# Nanobody substitutions against a VOC family protein from Eubacteriales

The site on this VOC family protein from Eubacteriales posed a problem of mixed chemistry. Aliphatic and aromatic side chains lay among glutamates, on a surface built from helix, strand and loop. A binder had to cover the nonpolar parts without leaving charges or backbone polar groups stripped of water and unpaired.

Target sequence (possibly a single domain of the protein): MHFNWCTLHVSNLEASVKFYEEIVGLSIDRHYFSGPDKEIIFMGTGETKLELIYQKDQNEISMGKDISIGFETESLEKLMELLKEKEIPVTGGPIQPNPSIRFIYVKDPDGLSVQFAEHIA

Starting nanobody (VHH, 125 residues): QVQLVESGGGVVQPGRSLRLSCAASGSLDQFIEYGWYRQAPGKQRELVASIRRISGKTNYADSVKGRFTISRDNSKNTMYLQMNSLKPEDTAVYYCYAISGYETPYGEVVEYDYWGQGTQVTVSS

All structures and binding effects described here came from computation, and none was measured. Residues are numbered sequentially along each chain, without an antibody numbering scheme.

In the starting model, the binder's CDR3 formed backbone hydrogen bonds with target F33, while I32 in CDR1 rested against target H31 and F33. In CDR2, I54 sat among target L13, V17, H31 and I41, and R53 and K57 formed salt bridges with target E39 and E21, respectively. A script chose the substitutions, all in the binder, and applied each set to the running best.

## Trial 1: Q30->R + G101->H

Predicted binding was stronger with Q30->R + G101->H, and the variant became the running best. In CDR3, G101 had offered only a backbone hydrogen bond to target F33. Histidine kept it, lay against target Y32 and added a hydrogen bond to the backbone of target H31. A ring that can both stack and hydrogen-bond plausibly suited this aromatic strand. Position 30 in CDR1 only grazed target F33 before and after, although its contribution could not be separated out.

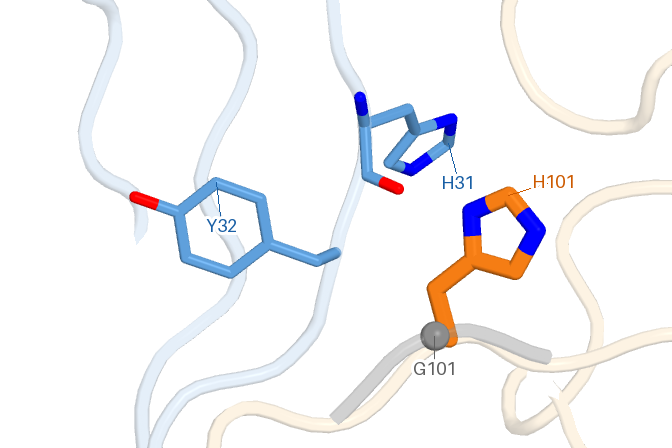
G101->H beside target H31 and Y32, with the old side chain in gray, the new one in orange and target residues in blue. Throughout, dashed lines are the polar contacts of just the one model drawn; only those that persist from model to model count as bonds in the text.

## Trial 2: I32->K + E103->N

The predicted effect of I32->K + E103->N was strongly negative, and neither was kept. Binder K32 still touched target H31, but placed a charge where a hydrocarbon had been. In CDR3, N103 retained the glutamate's contacts with target Y32 and S34 and its backbone bond to F33, yet lost the hydrogen bond to S34, perhaps for lack of reach or charge. Binder H101 also lost its bond to the target H31 backbone.

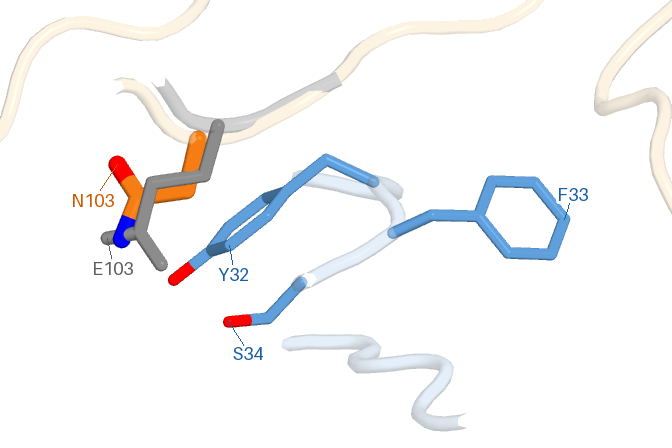
E103->N with target Y32, F33 and S34.

## Trial 3: F31->I + H101->P

F31->I + H101->P was computed to be unfavorable, so the running best stood. In CDR1, the binder's F31 had brushed target F33, whereas isoleucine found no lasting contact. Proline at 101 kept the contact with target Y32 and the backbone bond to F33, but had no donor for the target H31 backbone. That loss may have mattered, even though binder R30 gained contact with target F33 and a hydrogen bond to the G35 backbone.

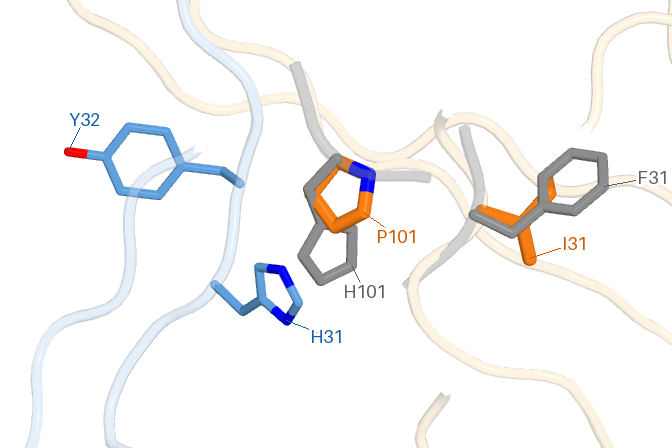
H101->P and F31->I, shown with target H31 and Y32.

## Trial 4: S55->T + S100->T

S55->T + S100->T was expected to help, and both substitutions were carried forward. Position 55 in CDR2 stayed at the fringe of target V17, E21 and I28, and position 100 in CDR3 remained in faint contact with target F33. The contacts did not explain the gain. Threonine's branched side chain may have steadied one or both loops while preserving a hydroxyl.

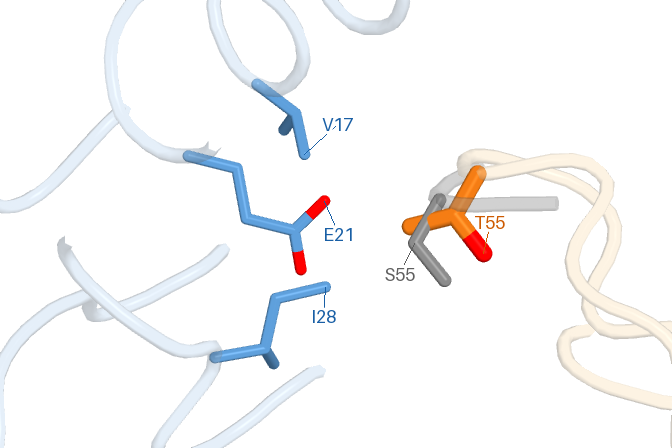
S55->T near target V17, E21 and I28.

## Trial 5: I32->V + Y102->E

I32->V + Y102->E was predicted to be harmless but no improvement, and was not adopted. The smaller valine still met target H31. In CDR3, Y102 had lain against target F33 and G35 and hydrogen-bonded to the G35 backbone, while glutamate merely skimmed F33. Binder R30 picked up the F33 contact and the G35 bond, which may have compensated for the tyrosine.

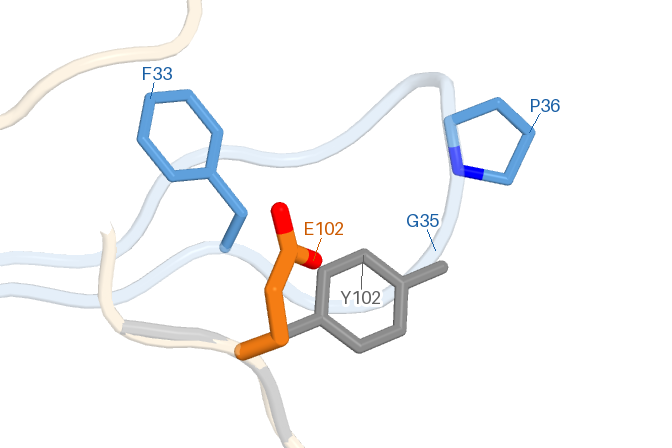
Y102->E alongside target F33, G35 and P36.

## Trial 6: I32->V + I54->L

Predicted binding was about the same with I32->V + I54->L, leaving the running best in place. Binder V32 again kept its contact with target H31. In the running best, I54 touched target L13, E14, V17, H31 and I41, and leucine, which branches farther from the backbone, reached all but I41. Binder R30 settled against target F33 and P36 and bonded to the G35 backbone, so opposing effects could have cancelled.

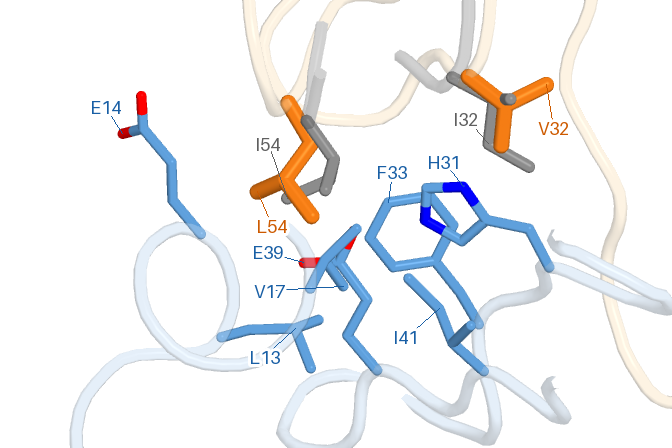
I54->L and I32->V, with target L13, E14, V17, H31, F33, E39 and I41.

## Trial 7: K57->N + E103->H

The pair K57->N + E103->H was expected to hurt and was set aside. The short, neutral asparagine gave up the salt bridge from binder K57 to target E21 and made no consistent contact. Histidine at 103 preserved the contacts with target Y32 and S34 and the backbone bond to F33, but not the hydrogen bond to S34. Either polar loss could have accounted for the result.

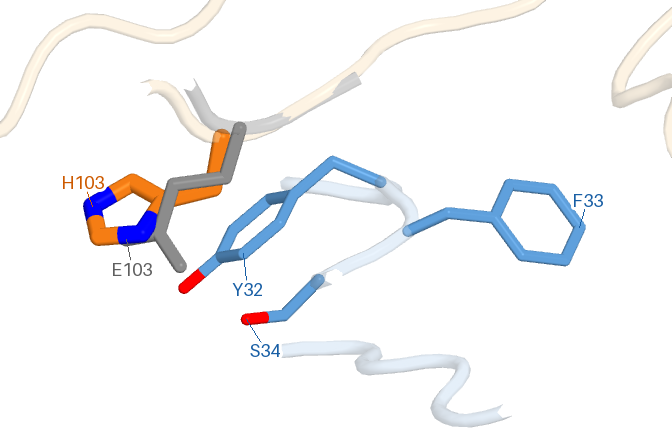
E103->H next to target Y32, F33 and S34.

## Trial 8: I54->V + T100->R

With I54->V + T100->R, predicted binding was weaker, and the running best was retained. Valine touched the same target residues as isoleucine, though with one carbon fewer it may have filled the patch less well. Binder R100 brought a long, charged side chain that only skirted target F33 and G35. Binder R52 gained a hydrogen bond to target H31, so the contacts gave no clear reason for the decline.

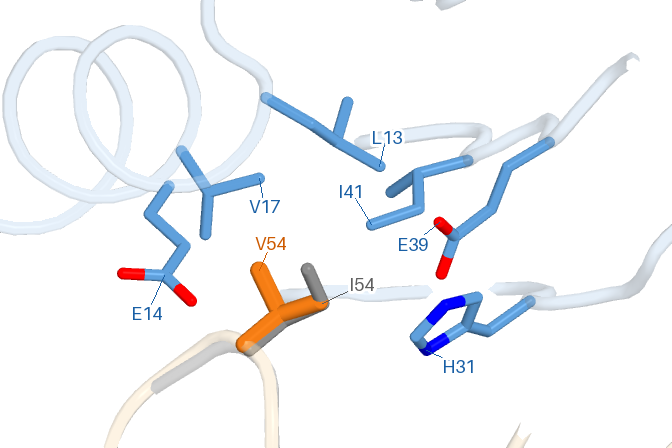
I54->V among target L13, E14, V17, H31, E39 and I41.

## Trial 9: I54->L + T55->S

The computed effect of I54->L + T55->S was unfavorable, and both were dropped. Leucine again missed target I41. Serine lightly touched target V17, K18 and E21, where threonine had been near V17, E21 and I28. Binder R30 gained contact with target F33, as did K57 with target E21. Since leucine had been tolerated alongside I32->V, the result hinted that the methyl group of T55 was useful, without isolating it.

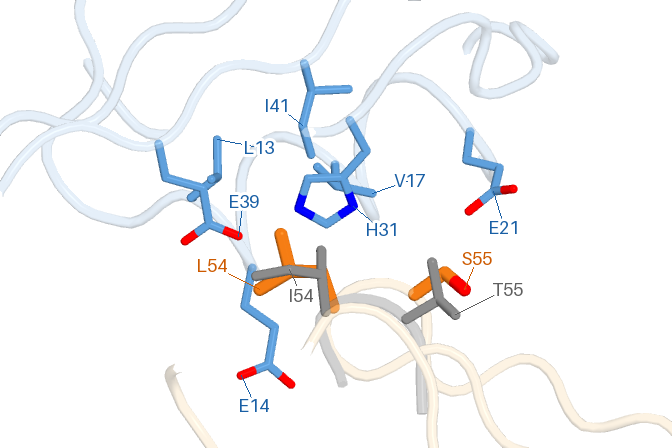
I54->L and T55->S, with target L13, E14, V17, E21, H31, E39 and I41.

## Trial 10: I54->L + E103->A

I54->L + E103->A was predicted to be harmful and was not kept. Leucine lacked the target I41 contact, and binder K57 lost its salt bridge to target E21. Alanine at 103 held on to target Y32, S34 and the F33 backbone, but like asparagine and histidine it lost the hydrogen bond to S34. Together these losses apparently outweighed binder R30's new contact with target F33 and bond to the G35 backbone.

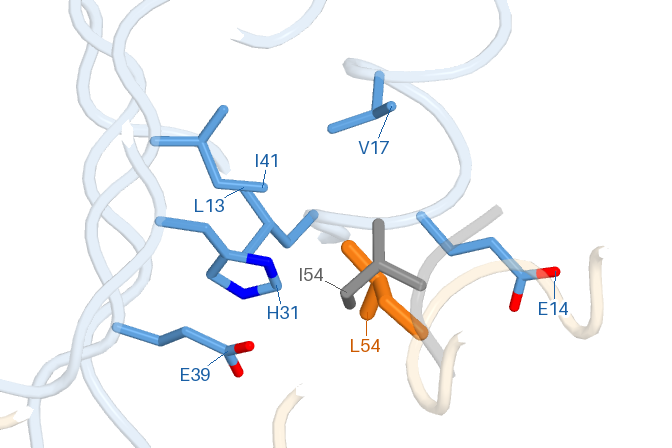
I54->L in the region of target L13, E14, V17, H31, E39 and I41.

## Trial 11: R30->E + I54->L

R30->E + I54->L had a negative predicted effect, so the running best did not change. Position 30 touched target F33 only lightly with either charge, leucine once more missed target I41, and binder R52 gained a hydrogen bond to target H31. The contacts said little about the charge reversal. Glutamate may have been less welcome near an acidic surface, and it could not donate the bond to target G35 that arginine sometimes made.

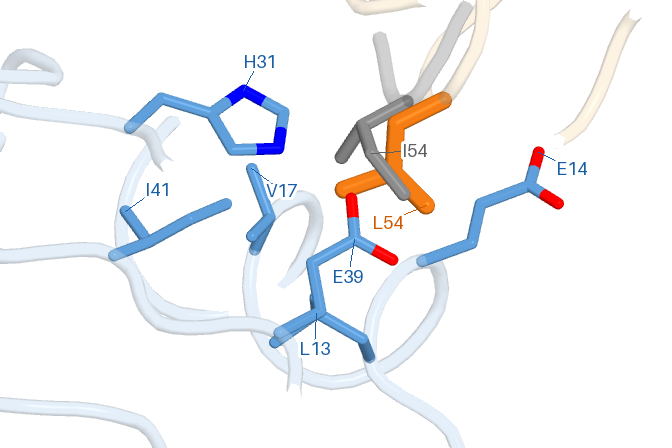
I54->L, drawn with target L13, E14, V17, H31, E39 and I41.

## Trial 12: I54->Y + Y102->E

Predicted binding weakened with I54->Y + Y102->E, and the variant was discarded. Tyrosine at 54 kept target L13, E14, H31 and I41 and hydrogen-bonded to E39, but lost V17. Binder E102 gave up the tyrosine's hold on target F33 and G35, which R30 again took over, and binder T55 closed on target E21. Because Y102->E had been tolerated earlier, the likelier cause was a large, flat ring fitting poorly at 54.

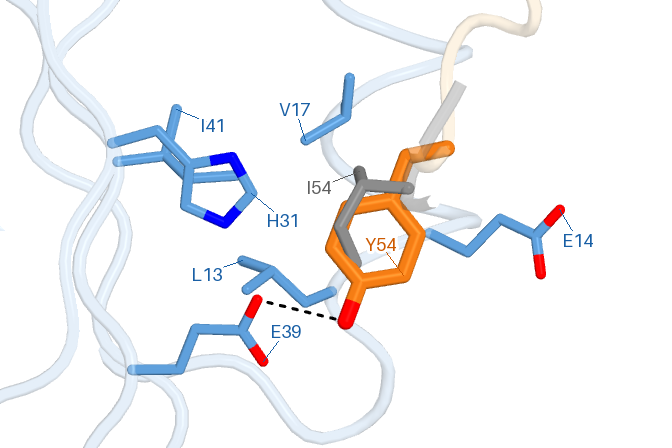
I54->Y with target L13, E14, V17, H31, E39 and I41.

## Trial 13: R52->I + Y102->E

R52->I + Y102->E was computed to be favorable, giving a new running best. In CDR2, R52 had only grazed target H31, and isoleucine made no persistent contact. Binder E102 again left the F33 contact and G35 backbone bond to R30, while binder I32 added target F33 to its contacts. Removing an underused charge at 52, or stiffening the strand there, may have helped. Y102->E had brought no gain with other partners, but neither substitution was tested alone.

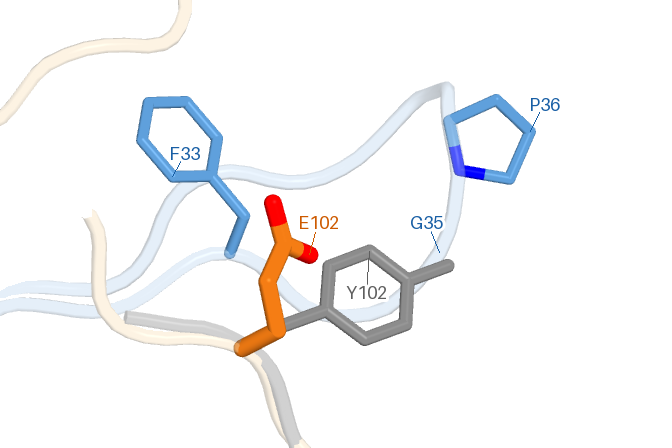
Y102->E beside target F33, G35 and P36.

## Trial 14: R30->I + V109->I

The predicted effect of R30->I + V109->I was negative, and neither was carried forward. Binder R30 now lay against target F33 and bonded to the G35 backbone, whereas isoleucine lost the bond and scarcely reached the ring. In CDR3, position 109 contacted target Y32 as either valine or isoleucine. The loss of the long hydrogen-bond donor was the more visible explanation.

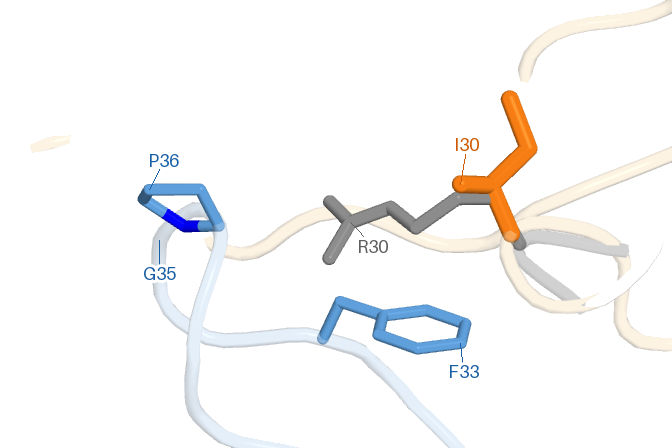
R30->I near target F33, G35 and P36.

## Trial 15: I32->P + E102->K

I32->P + E102->K was expected to hurt binding, and the running best was kept. Proline preserved the contacts with target H31 and F33, and binder K102, much like the glutamate, stayed at the margin, brushing target Y32 and F33. Binder R30 gained a bond to the target P36 backbone, but H101 lost its bond to the target H31 backbone. That bond had also vanished with lysine at 32, suggesting that this binder position helped to orient H101.

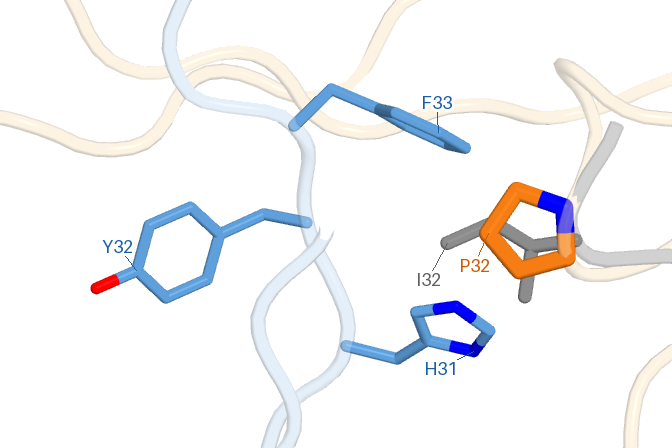
I32->P with target H31, Y32 and F33.

## The overall best design

The best design came from trial 13 and carried Q30->R + R52->I + S55->T + S100->T + G101->H + Y102->E. Its predicted binding was far stronger than that of the starting nanobody, and its interface was modelled with confidence.

Final sequence: QVQLVESGGGVVQPGRSLRLSCAASGSLDRFIEYGWYRQAPGKQRELVASIIRITGKTNYADSVKGRFTISRDNSKNTMYLQMNSLKPEDTAVYYCYAITHEETPYGEVVEYDYWGQGTQVTVSS

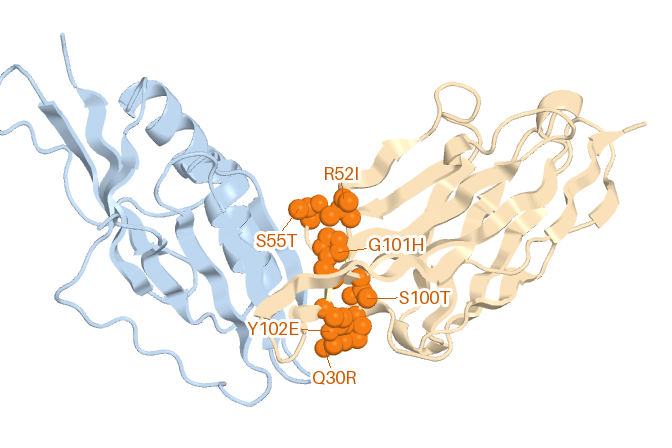
The whole final complex, with the target in pale blue, the binder in pale orange and side chains that differ from the start as orange spheres.

## What this target wants from a binder

The predictions favored a CDR3 that paired with the target's H31 to S34 segment. Binder positions 101 and 103 made backbone bonds to target F33, histidine at 101 also bonded to the H31 backbone, and glutamate at 103 bonded to S34. Both joined binder V109 against target Y32. In CDR1, the models favored a branched aliphatic residue at 32 against target H31, and arginine at 30 to reach target F33 and G35. With that arginine present, position 102 did not need an aromatic ring.

In CDR2, isoleucine at 54 was the preferred fit for the patch around target L13, H31 and I41, with basic residues at 53 and 57 for target E39 and E21. The best design also had isoleucine at 52 and threonine at 55 and 100, although direct contacts did not explain their value.

The predictions argued against lysine or proline at binder position 32, glutamate or isoleucine at 30, and valine or tyrosine at 54, where leucine never gave a gain either. Every variant that lost the hydrogen bond from 101 to target H31, the one from 103 to target S34, or the salt bridge from 57 to target E21 had weaker predicted binding. Since all substitutions came in pairs, these preferences remained inferences about individual positions.